Scientist: The target is the ribosomal subunit interface protein from Bacteriovoracales, possibly a single domain of it.

Target sequence: MKCTITFRNLDHTEALDNKIKTKSEKLTKFLGPEATIKWVCWVEKKKQYAEAIVAHKSNSFIAKAESEDLYKTMDIVLDKISGQIEHAR

Starting minibinder: MKLSDLHSEETVDALLDFTARKIRKIIREGKGVGRRIGEVLQSVYNMFAQQVDSEKDKKEIKRDLVELVREKLAQ

In silico complex, binder last:
Amino acid sequence: MKCTITFRNLDHTEALDNKIKTKSEKLTKFLGPEATIKWVCWVEKKKQYAEAIVAHKSNSFIAKAESEDLYKTMDIVLDKISGQIEHAR
Amino acid sequence: MKLSDLHSEETVDALLDFTARKIRKIIREGKGVGRRIGEVLQSVYNMFAQQVDSEKDKKEIKRDLVELVREKLAQ
């Protein structure tokens, strides 16, 4: 699964990048390895925000979330996208 | 209301790039062009429209989407 990540106003590290890629692999059991995901992540005040767009063949899915923890926020986004994929079946 | 009010400009741009690629493929294939383009645009519109309650906002979202897709296709 191709994964690209953008942090607004922040640099990301290889360790963070690897963690995000690992979390994103959750979707491969629904879509397969050819799917792509693009993340946009940022921090504003006390909130950690994340958005993702997933593309697979002719389908696309989009979600956003926020919480106090970036990895929790990303899990919420992935859960929303997983639900969209299941409903599209 | 605009698409960038609901999602980051980076995410909207990525979605528009993907949408433009689908439309260019439909045009290249040349079968059912009008219907298939309409279906693509309706699908993308629904992603945003489900996030707003006002019919005014839904109309503005549709207008913004059409304009932005047109701009992407012109690139």

Colleague: All the structures and outcomes here are computed predictions, untested by experiment.

Scientist: What happens with the binder edit E10M?

Colleague: E10, in the binder's first helix, lies against target R8 and forms a salt bridge with it. The edit leaves predicted binding about the same, so the starting design remains the incumbent, the best so far and the basis for the next variant. Methionine touches target T6, R8 and V40, and this broader contact may offset the lost charge pair.

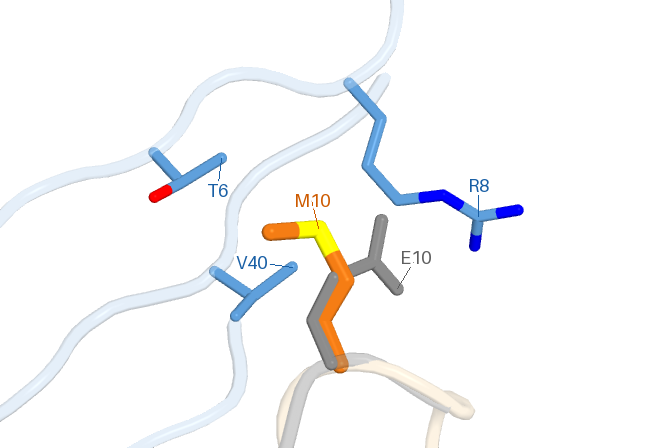
Binder edit E10M, with the old side chain gray, the new one orange, and target T6, R8 and V40 blue. Each close-up shows one of several predicted models, with close polar atoms joined by dashes; the text follows the consensus of the predictions, so the two can differ.

Scientist: What about H7F, in the loop before that helix?

Colleague: The histidine rests against target E51, I62 and K64. This variant is a better predicted binder and becomes the incumbent. Phenylalanine keeps those neighbors and adds target A63, while binder T11 settles against target E51. A larger, nonpolar ring probably covers this part of the target's strands more fully.

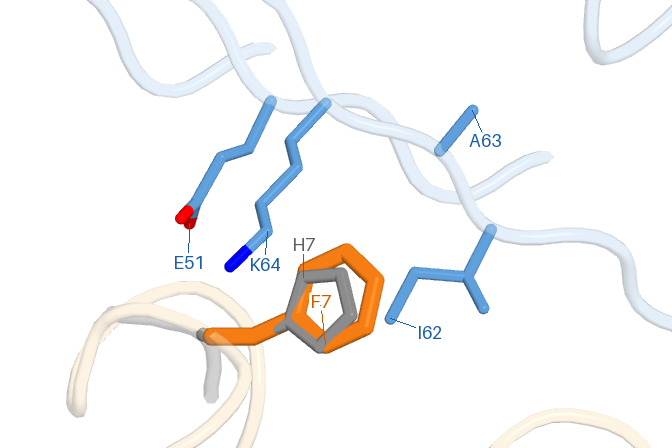
Binder edit H7F beside target E51, I62, A63 and K64.

Scientist: And F7I at the same position?

Colleague: That replaces the ring spanning target E51, I62, A63 and K64. It is predicted to weaken binding greatly, so F7 stays. The binder can no longer be placed reliably on the target, leaving no contacts to interpret. Hydrophobicity alone seems insufficient, perhaps because isoleucine is shorter and branches close to the backbone.

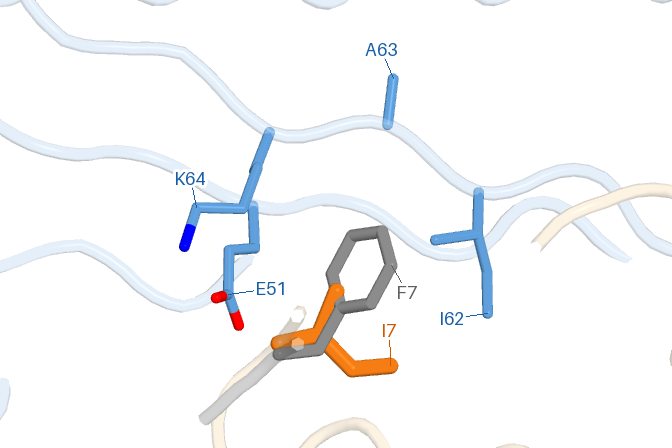
Binder edit F7I with target E51, I62, A63 and K64.

Scientist: How do F18M and Q51F fare together?

Colleague: Binder F18, in the first helix, touches target A55 and S60, while binder Q51, in the second, has no consistent partner. The pair is predicted to strengthen binding, and both edits are kept. M18 now lies against target I53, and binder F51 grazes target I62. Binder T11 loses its packing with target I62, as does binder K22 with target S58. The new nonpolar contacts may outweigh those losses, but neither edit can be credited alone.

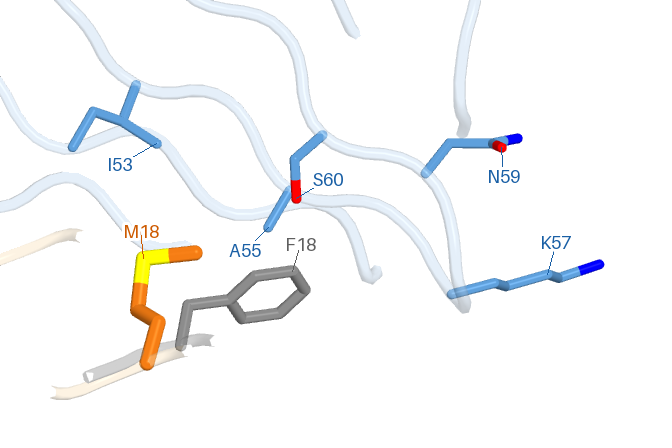
Binder edit F18M near target I53, A55, K57, N59 and S60.

Scientist: What does L15V do?

Colleague: L15 sits in the binder's first helix, against target I53. Valine makes a better predicted binder, which takes over as the incumbent. It still touches I53, although binder M18 loses that contact, and binder F51 now rests more fully on target I62. The smaller side chain may let the helices seat more comfortably on the strands.

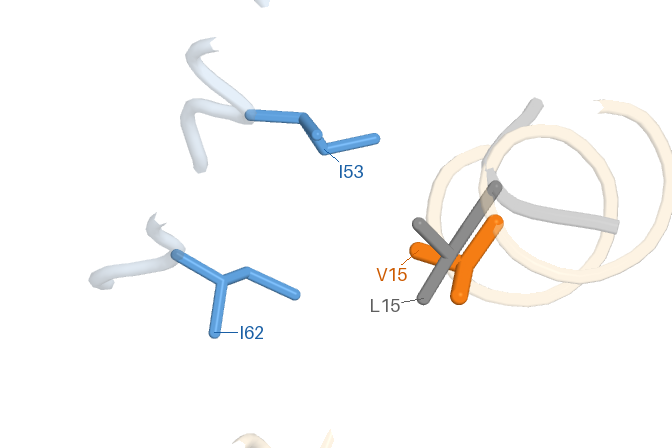
Binder edit L15V with target I53 and I62.

Scientist: And its neighbor, with A14E?

Colleague: The alanine touches target K38. Predicted binding hardly changes, so A14 stays. Glutamate forms a salt bridge with K38 and reaches target I53, which binder M18 also regains. However, binder R21 now lies near the similarly positive K38. That repulsion, or the cost of stripping water from glutamate, could cancel the gain.

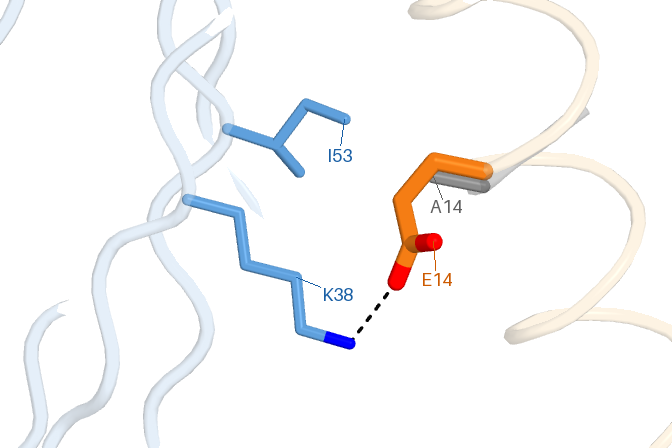
Binder edit A14E beside target K38 and I53.

Scientist: What comes of F7M in the loop?

Colleague: The incumbent's ring covers target E51, I62, A63 and K64. The variant is about an equal predicted binder, and F7 is retained. Methionine keeps these contacts except A63. Elsewhere, binder K22 gains a hydrogen bond to target S60, and binder Q50 bonds to target Q84 and the I62 backbone. A long, flexible side chain may fit where isoleucine cannot, though the added bonds could also compensate.

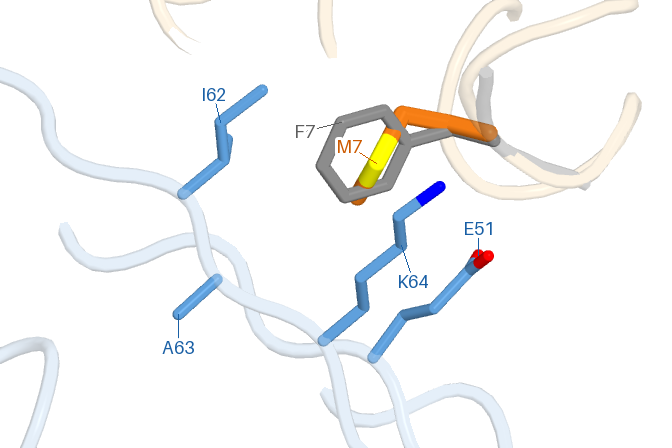
Binder edit F7M among target E51, I62, A63 and K64.

Scientist: How about L6Y, one position earlier?

Colleague: Binder L6 makes a backbone hydrogen bond with target K64. Tyrosine has little effect on predicted binding, and the incumbent stands. The same bond persists, and the ring finds no additional target contact, which probably explains why it offers no advantage.

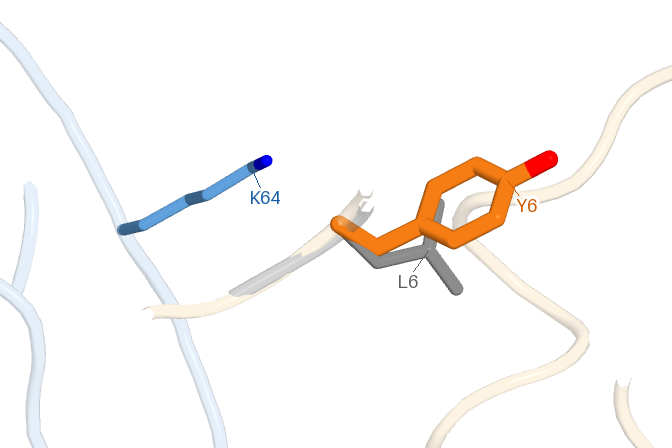
Binder edit L6Y next to target K64.

Scientist: In the binder's second helix, what does F48K do?

Colleague: F48 leans on target I62. The lysine variant is a far poorer predicted binder and is dropped. Lysine only brushes I62, and binder F7 loses target A63, although binder M18 gains contact with target A55 and binder K22 bonds to target S60. A charge is probably costly in this nonpolar setting, and it might also disturb the binder's own packing.

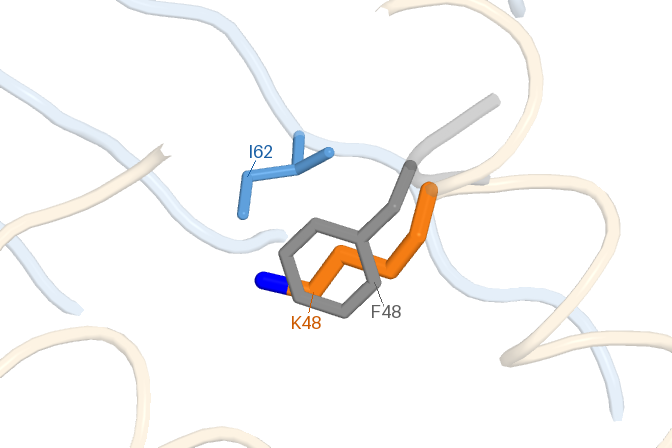
Binder edit F48K beside target I62.

Scientist: What if M18Q and R21K come together?

Colleague: Both are in the binder's first helix, where M18 lightly touches target A55 and S60, and R21 has no lasting target contact. Binding is predicted to stay about level, so neither edit is kept. Glutamine skims target I53, A55 and S60, while lysine remains unengaged. Trading one set of marginal contacts for another seems to matter little.

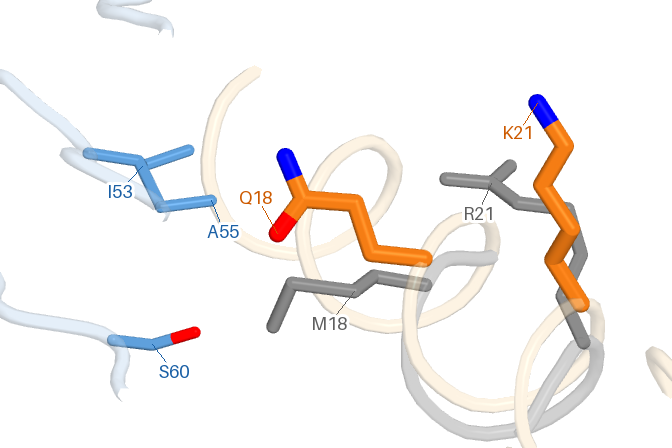
Binder edits M18Q and R21K with target I53, A55 and S60.

Scientist: And Q50K?

Colleague: From the binder's second helix, Q50 just reaches target I62 and Q84. There is no appreciable change in predicted binding, and Q50 remains. Lysine keeps only a faint contact with Q84. This position probably lies at the rim of the interface, where water can accommodate a charge.

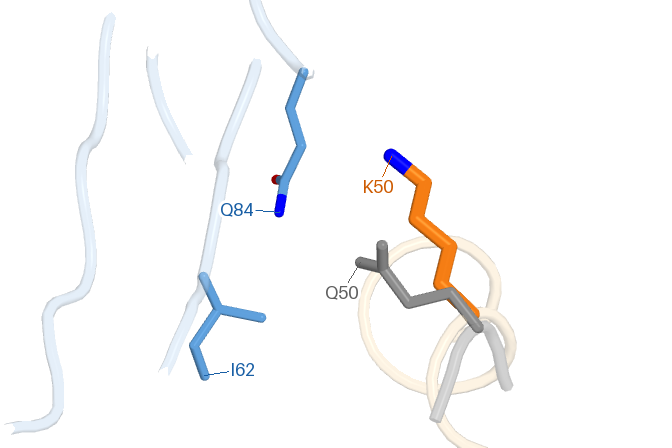
Binder edit Q50K near target I62 and Q84.

Scientist: What happens with L6W?

Colleague: The leucine's link to the target is still the backbone hydrogen bond with K64. Tryptophan is predicted to weaken binding sharply, so L6 stays. That bond survives, binder F7 loses target A63, and binder K22 gains a hydrogen bond to target S60. The same shifts accompany the harmless F7M edit, so they don't explain the drop. Since tyrosine is tolerated, tryptophan's greater bulk may be more than the loop can accommodate.

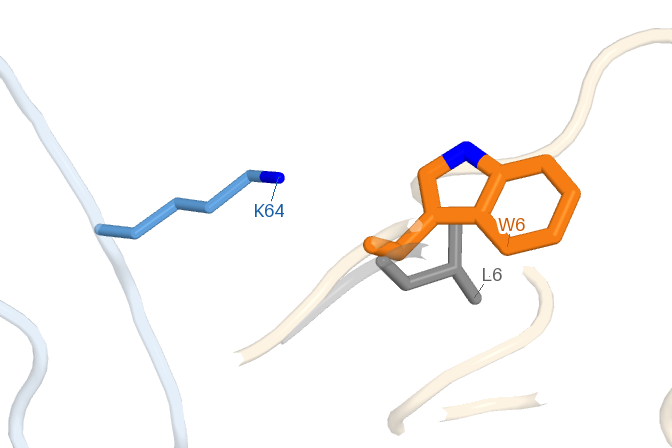
Binder edit L6W next to target K64.

Scientist: How does V15W with M18N compare?

Colleague: Binder V15 rests on target I53, and binder M18 grazes target A55 and S60. Together the edits give a much poorer predicted binder, and the incumbent holds. Tryptophan still contacts I53, and asparagine brushes I53 and A55. Binder T11 loses its contact with I53, while binder K22 bonds to S60. Crowding at position 15 would fit the advantage of valine over leucine, but the asparagine may contribute too.

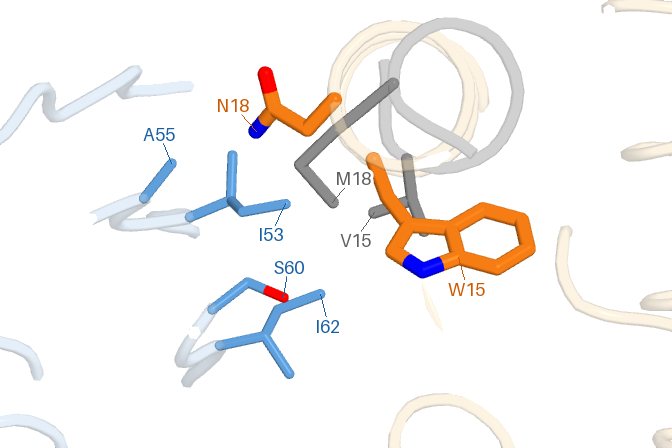
Binder edits V15W and M18N with target I53, A55, S60 and I62.

Scientist: What about F7H, which restores the starting residue?

Colleague: Phenylalanine here still lies across target E51, I62, A63 and K64. The reversal is predicted to weaken binding greatly and is not kept. Histidine touches only I62 and K64, and binder F48 and F51 both lose their packing against target I62. This suggests that the nonpolar ring in the loop also helps position the second helix.

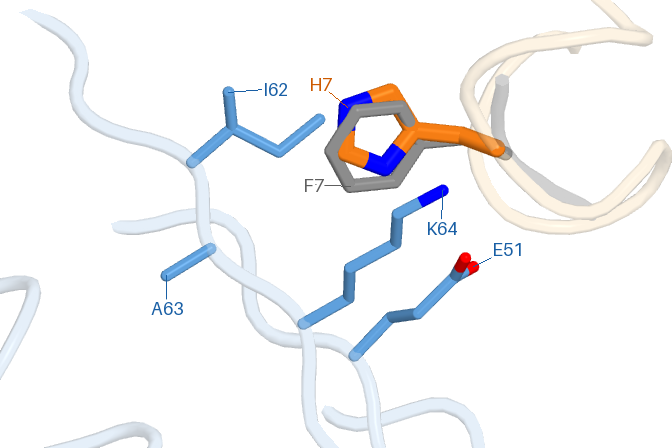
Binder edit F7H beside target E51, I62, A63 and K64.

Scientist: And F48L?

Colleague: The incumbent's F48 lies against target I62. Leucine is predicted to strengthen binding, making this variant the incumbent. L48 itself has no persistent target contact. Binder F51 gains target K64, binder M18 regains target I53, and binder K22 hydrogen-bonds to the backbone of target S58. Meanwhile, binder F7 loses target A63 and binder T11 loses target I53. The benefit looks indirect: a smaller residue that stays nonpolar, unlike lysine, may let its neighbors settle better.

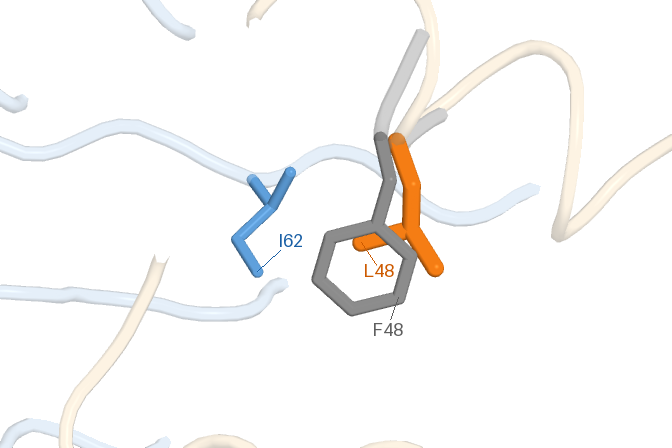
Binder edit F48L with target I62.

Scientist: What do M18Y and K22N do together?

Colleague: In the binder's first helix, M18 contacts target I53 and S60, and K22 bonds to the target's S58 backbone. This variant is a poorer predicted binder, so both edits are dropped. Tyrosine lies against target A55, N59 and S60 and hydrogen-bonds to the backbone of target K57, S58 and N59, while asparagine only skims K57. Losing the I53 contact and the lysine's bond may outweigh the new bonds, though the edits' effects can't be separated.

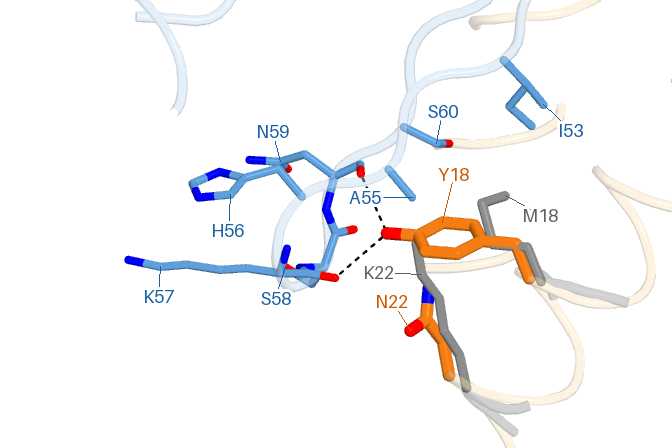
Binder edits M18Y and K22N with target I53 and the stretch from A55 to S60.

Scientist: Which design comes out best overall?

Colleague: The one carrying H7F, L15V, F18M, F48L and Q51F. It is a far better predicted binder than the starting design, and its interface is modelled with confidence.

Final sequence: MKLSDLFSEETVDAVLDMTARKIRKIIREGKGVGRRIGEVLQSVYNMLAQFVDSEKDKKEIKRDLVELVREKLAQ

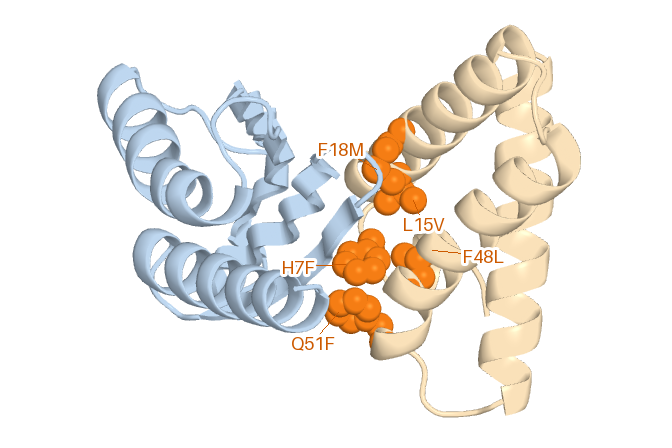
The whole final complex, with the target pale blue, the binder pale orange, and side chains that differ from the start as orange spheres.

Scientist: So what does this target want from a binder?

Colleague: The predictions favor well-fitted nonpolar side chains over the target's strands, around I53, I62 and K64. On the binder, that means phenylalanine or methionine at position 7 and a compact valine at 15. M18 and F51, favored as a pair, extend this surface alongside M47, which covers target S60, F61 and I62. Leucine is preferred at binder position 48, apparently in a supporting role.

Polar contacts frame that patch. Binder L6 makes a backbone hydrogen bond with target K64, binder S8 and T11 bond to target E51, and binder K22 bonds to the backbone of target S58, though their individual contributions aren't isolated. Binder E10 pairs with target R8, but methionine serves about as well.

The predictions argue against isoleucine or histidine at binder position 7, tryptophan at 6, lysine at 48, and the combinations V15W with M18N and M18Y with K22N. An extra salt bridge or more hydrogen bonds need not improve predicted binding, and the fit of the central nonpolar patch appears to matter more.